# Tuning an antibody against photoactive yellow protein

The target is bacterial photoactive yellow protein: MEKVIDAKFSNKLGTLTQAEADAAAFGIVKVDGNGKILLYNKYESELSNLPNDTVIGKNFFTEVAICANNRIFYGKFKEGMVSKNLDTAFNYVFTYRMKPTNVLIHLYYDKTSDSNWIFVKLR

The starting antibody Fv, numbered sequentially along each chain: VH: EVQLVQSGAEVKKPGSSVKVSCKASGYTFTRYNISWVRQAPGQGLEWMGVIDTYKGKANYAQKFQGRVTITADESTSTAYMELSSLRSEDTAVYYCARAQRPGGRGMGYWGQGTLVTVSS VL: NFMLTQPHSVSESPGKTVTISCTRSSGFIELIEFQWYQQRPGSAPTTVIYENNKRPSGVPDRFSGSIDSSSNSASLTISGLKTEDEADYYCQSYDYLIKSSVFGGGTKLTVL

All structures and effects on binding here are a prediction model's estimates, and none is measured.

## The heavy and light CDR3 loops

Q: What happens when heavy arginine 101 is swapped to serine in CDR-H3?

A: Predicted affinity decreases, so the starting design remains the reference, the best so far. Heavy Arg101 hydrogen-bonds to the backbone of target Leu122, despite sitting near the like charge of target Lys121. Losing that bond may matter, but the serine variant cannot be placed reliably.

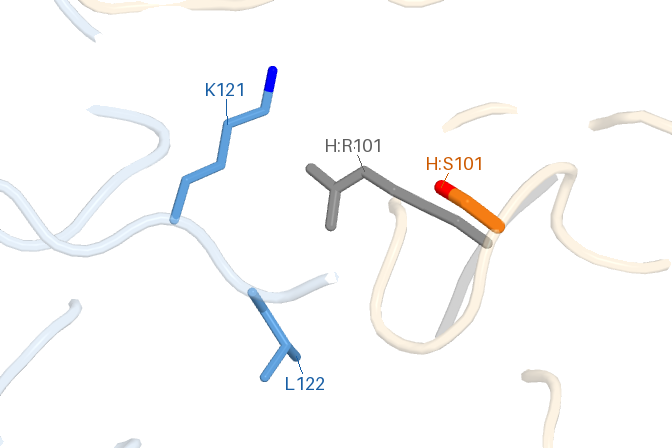
Heavy arginine 101 to serine beside target Lys121 and Leu122, with the old side chain gray, the new one orange and target residues blue. Throughout, dashed lines are the polar contacts of just the one model drawn; the text goes by what most predictions agree on, which may be fewer bonds.

Q: How does light tyrosine 96 to arginine fare in CDR-L3?

A: It ranks about the same and is not kept. The tyrosine ring rests against target Ala25 and Tyr43. With arginine the modelled pose is uncertain, so contacts cannot explain the tie.

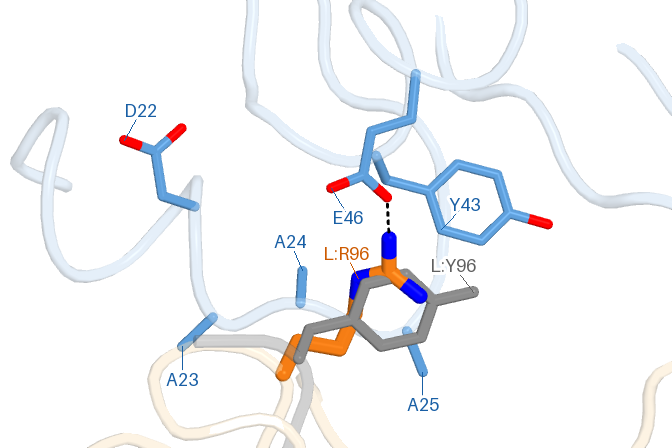
Light tyrosine 96 to arginine, with target Ala25, Tyr43 and Glu46.

Q: And light tyrosine 96 to isoleucine?

A: This swap ranks worse. A short, branched side chain may be unable to cover target Ala25 and Tyr43 as the ring does, although there is no dependable pose to check this against.

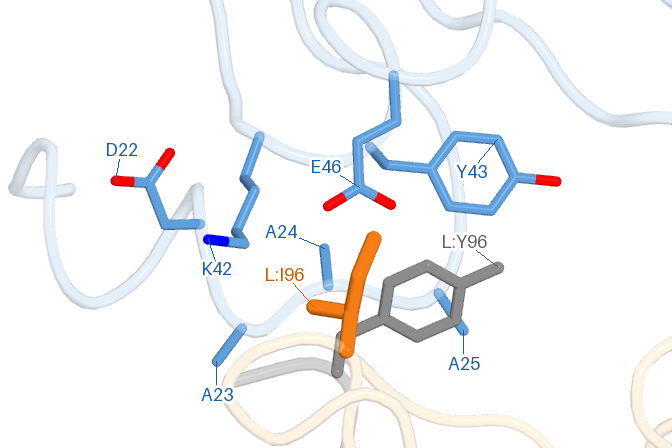
Light tyrosine 96 to isoleucine, with target Ala25, Lys42 and Tyr43.

Q: What does light leucine 97 to alanine do, one position along?

A: Predicted affinity increases sharply, and this becomes the reference. Leucine lies against target Asp22 and Ala23. Alanine still touches Asp22, and its backbone now hydrogen-bonds to the Asp22 backbone and to target Lys42. Removing leucine's branched bulk plausibly lets the main chain settle closer. Elsewhere, light Leu31 loses contact with target Glu20.

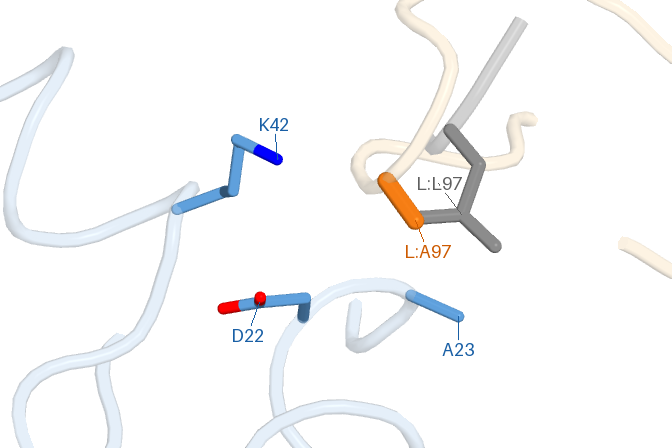
Light leucine 97 to alanine, with target Asp22, Ala23 and Lys42.

Q: With light Ala97 in place, what comes of heavy arginine 101 to glutamate?

A: Predicted affinity is essentially unchanged, and arginine stays. In this reference heavy Arg101 has no lasting target contact, and glutamate finds none, which may be why reversing the charge matters so little. The bond from light Ala97 to target Lys42 disappears at no apparent cost.

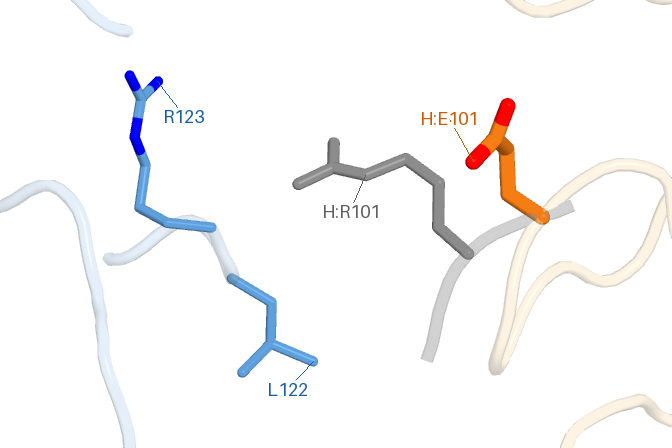
Heavy arginine 101 to glutamate, with target Leu122 and Arg123.

Q: Where does light aspartate 95 to leucine, in CDR-L3, rank?

A: Far worse than the reference. The aspartate only grazes target Ala23, and the leucine variant has no reliable pose. So faint a contact does not explain the loss. Aspartate often supports turns, so its role might be to shape the loop.

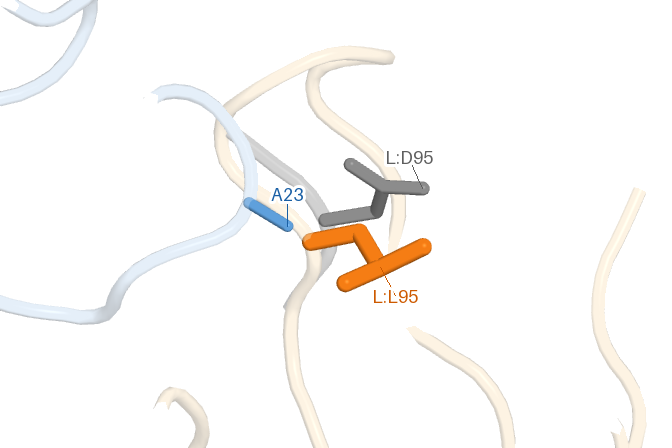
Light aspartate 95 to leucine, with target Ala23.

## The CDR1 loops and their CDR3 neighbours

Q: What if heavy arginine 101 to asparagine is paired with light phenylalanine 28 to isoleucine?

A: The pair ranks better, and both swaps enter the reference. Heavy Asn101, like the arginine, holds no steady contact. In CDR-L1, light Phe28 touches target Phe9, Lys12, Leu16 and Glu20, while the smaller isoleucine keeps only Phe9 and Glu20.

The gains appear elsewhere. Heavy Lys55 hydrogen-bonds to the backbone of target Glu46, heavy Pro102 meets target Arg123, and light Lys54 forms a salt bridge with target Glu2, although light Tyr96 leaves target Ala23. The antibody may be seating itself differently, but neither swap can be credited alone.

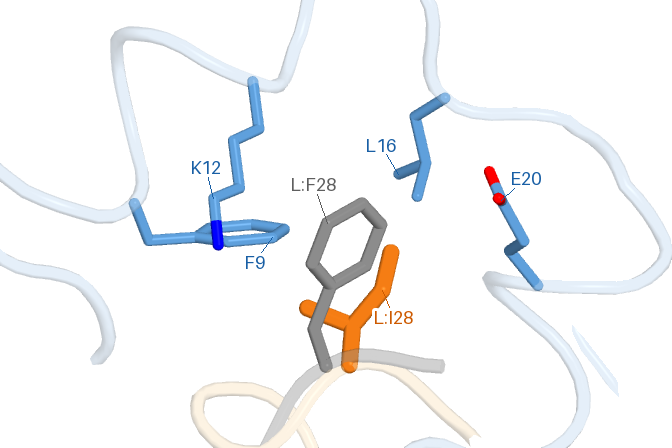
Light phenylalanine 28 to isoleucine, with target Phe9, Lys12, Leu16 and Glu20.

Q: How does CDR-H3 take heavy proline 102 to tryptophan?

A: Predicted affinity decreases steeply. Proline sits against target Arg123, whereas the large indole merely brushes target Leu122. Light Ile28 gains target Lys12, but heavy Lys55, light Lys54 and light Asp95 lose their respective contacts with target Glu46, Glu2 and Ala23. Such scattered changes suggest that the whole antibody shifts.

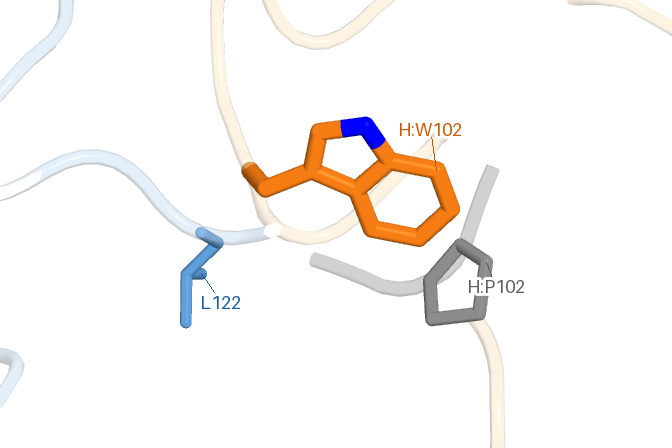
Heavy proline 102 to tryptophan near target Leu122, with the old binder laid onto the new pose.

Q: What about light tyrosine 96 to methionine?

A: The ranking holds about level, and tyrosine stays. Methionine keeps target Tyr43 and trades Ala25 for Ala23, Lys42 and Glu46, while heavy Arg105 loses its salt bridge to that glutamate. Since methionine and arginine are tolerated here and isoleucine ranks worse, reach may matter more than an aromatic ring.

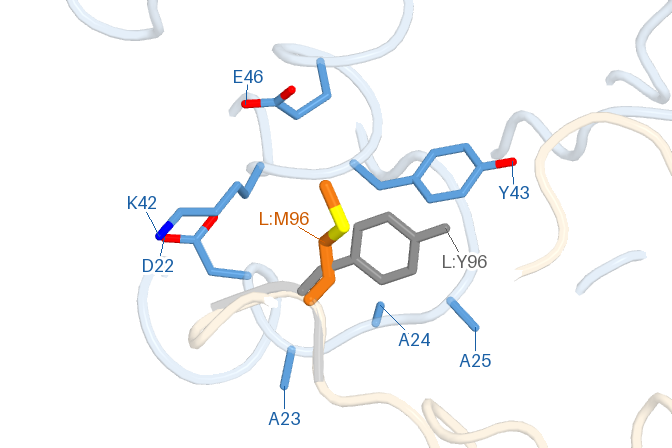
Light tyrosine 96 to methionine, with target Ala23, Ala25, Lys42, Tyr43 and Glu46.

Q: What follows from heavy threonine 30 to leucine together with light aspartate 95 to glycine?

A: This trial ranks worse, and neither swap is kept. In CDR-H1, threonine and leucine both just skim target Lys99. Light Asp95 rests on target Ala23 in this reference; glycine gives up that contact, and light Ala97 loses Ala23 too. That points toward the glycine, perhaps through a looser loop, though the trial does not separate the two swaps.

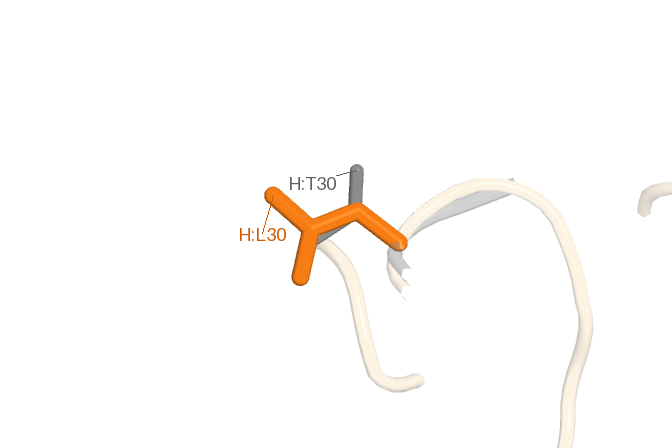
Heavy threonine 30 to leucine, with no target residue close enough to be drawn.

Q: Does light alanine 97 to lysine change the ranking?

A: Hardly, so alanine remains. Lysine preserves the backbone hydrogen bond to target Asp22 and the contacts with Asp22 and Ala23, dropping only the bond to target Lys42. Small size alone therefore cannot explain alanine's advantage over leucine. A flexible, unbranched chain presumably also leaves the backbone room to approach.

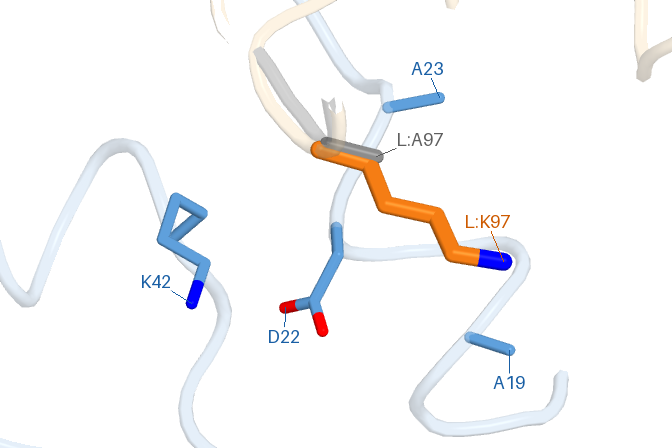
Light alanine 97 to lysine, with target Ala19, Asp22, Ala23 and Lys42.

## CDR-H3 and the middle of CDR-L1

Q: What is the effect of heavy arginine 105 to leucine in CDR-H3?

A: Predicted affinity decreases. Arginine forms a salt bridge with target Glu46, and the shorter, uncharged leucine finds no stable partner. Light Tyr96 also moves from target Ala25 to Lys42. The missing charge pair is a likely cause, although the light Met96 variant loses it without penalty, perhaps because its new contacts compensate.

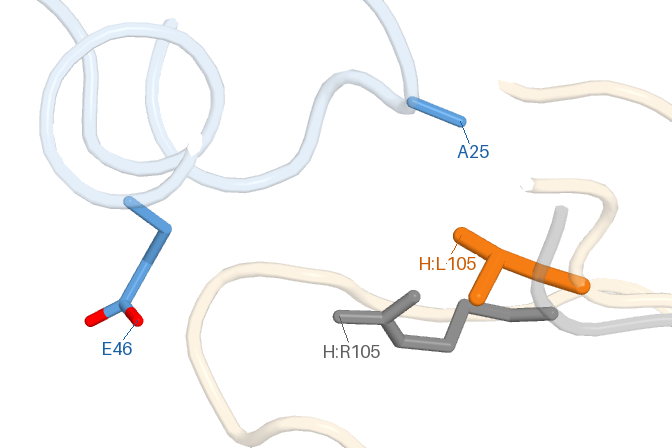
Heavy arginine 105 to leucine, with target Ala25 and Glu46.

Q: How does light leucine 31 to histidine compare with the reference?

A: It ranks far worse. This CDR-L1 leucine nestles against target Phe9, Ala24 and Phe26, and its backbone hydrogen-bonds to that of target Ala25. A polar, flat histidine probably suits this hydrophobic patch poorly, but its pose is too uncertain to show what breaks.

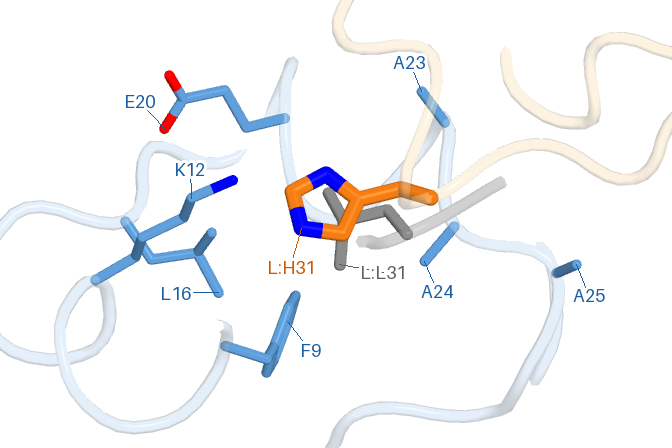
Light leucine 31 to histidine, with target Phe9, Glu20, Ala24 and Ala25.

Q: What happens with heavy proline 102 to arginine?

A: There is a large decrease in predicted affinity. Instead of resting on target Arg123, the new residue hydrogen-bonds to its backbone and lies against target Leu122. Light Ile28 and Tyr96 pick up target Lys12 and Ala24, respectively. However, heavy Lys55 and Arg105 both lose target Glu46, and light Glu33 comes off target Ala25. Tryptophan and arginine both fare badly, suggesting that proline's compact, rigid ring positions the loop.

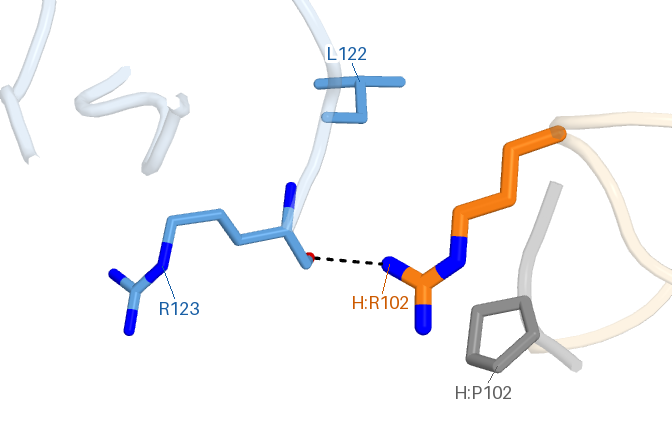
Heavy proline 102 to arginine near target Leu122 and Arg123, with the old binder laid onto the new pose.

Q: And heavy arginine 105 to lysine?

A: The two rank about equally, so arginine is retained. Lysine makes the same salt bridge with target Glu46. Set beside the leucine trial, this suggests that a long, positively charged side chain is what counts here.

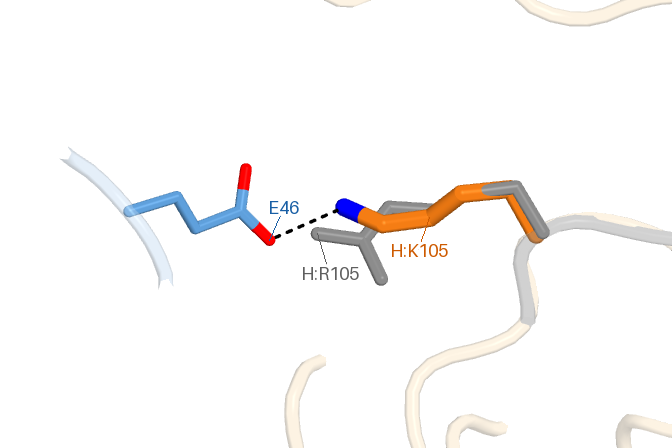
Heavy arginine 105 to lysine, with target Glu46.

Q: How do heavy glycine 103 to proline and light glutamate 33 to isoleucine fare together?

A: They rank far worse, and both are dropped. In CDR-H3, proline loses glycine's faint touch on target Leu122. In CDR-L1, isoleucine still meets target Ala25 but cannot replace glutamate's salt bridge with target Lys121. Heavy Pro102 slides from target Arg123 to Leu122, heavy Tyr54 leaves target Lys99, and heavy Lys55 loses target Glu46. The lost charge, a constrained heavy loop, or both could be responsible.

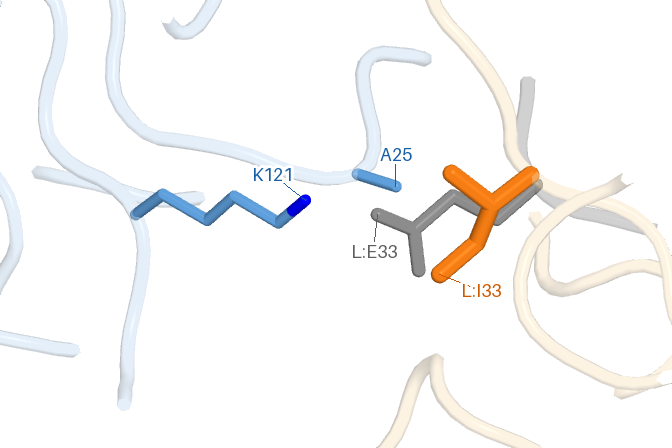
Light glutamate 33 to isoleucine, with target Ala25 and Lys121.

Q: What does light isoleucine 32 to phenylalanine do in CDR-L1?

A: Predicted affinity increases, and the swap joins the reference. Both side chains touch target Ala23, so the visible differences lie with their neighbours. Light Tyr96 now rests on Ala23 and makes a backbone-to-backbone hydrogen bond with it, while light Leu31 trades target Phe26 for Glu20. The larger ring may brace the two light loops against this stretch of the target.

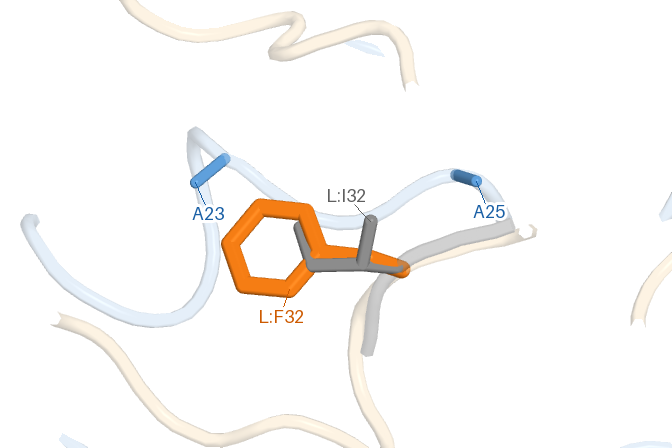
Light isoleucine 32 to phenylalanine, with target Ala23 and Ala25.

## The whole interface

The best design in the series ranks far better than the start and has a confidently predicted interface. It carries heavy arginine 101 to asparagine, light phenylalanine 28 to isoleucine, light isoleucine 32 to phenylalanine and light leucine 97 to alanine.

Its sequence: VH: EVQLVQSGAEVKKPGSSVKVSCKASGYTFTRYNISWVRQAPGQGLEWMGVIDTYKGKANYAQKFQGRVTITADESTSTAYMELSSLRSEDTAVYYCARAQNPGGRGMGYWGQGTLVTVSS VL: NFMLTQPHSVSESPGKTVTISCTRSSGIIELFEFQWYQQRPGSAPTTVIYENNKRPSGVPDRFSGSIDSSSNSASLTISGLKTEDEADYYCQSYDYAIKSSVFGGGTKLTVL

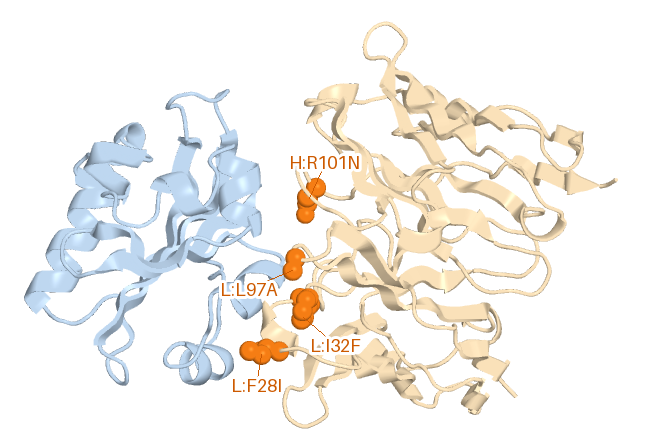
The final complex, with the target pale blue, the binder pale orange and side chains that differ from the start as orange spheres.

The predictions favor a binder that fits closely along target Asp22 to Ala25, with backbone hydrogen bonds from light positions 31, 96 and 97. That means hydrophobic leucine at light 31, which joins light Ile28 against target Phe9, and phenylalanine at light 32. Light 96 suits a side chain with reach, light 97 an unbranched one such as alanine or lysine, and light 95 its aspartate.

Around this core, the models favor complementary charges: arginine or lysine at heavy 105 for target Glu46, and probably glutamate at light 33 for target Lys121. Light Glu30, Glu51 and Lys54 add salt bridges, and heavy Tyr54 and Lys55 add contacts, that no swap tests directly. Heavy 102 does best as proline, while heavy 101 appears tolerant once light Ala97 is present.

The swaps to avoid, by these predictions, are histidine in the hydrophobic patch at light 31, leucine at light 95 or 97, isoleucine at light 96, a bulky replacement for heavy Pro102, and a hydrophobic residue in place of the charge at heavy 105.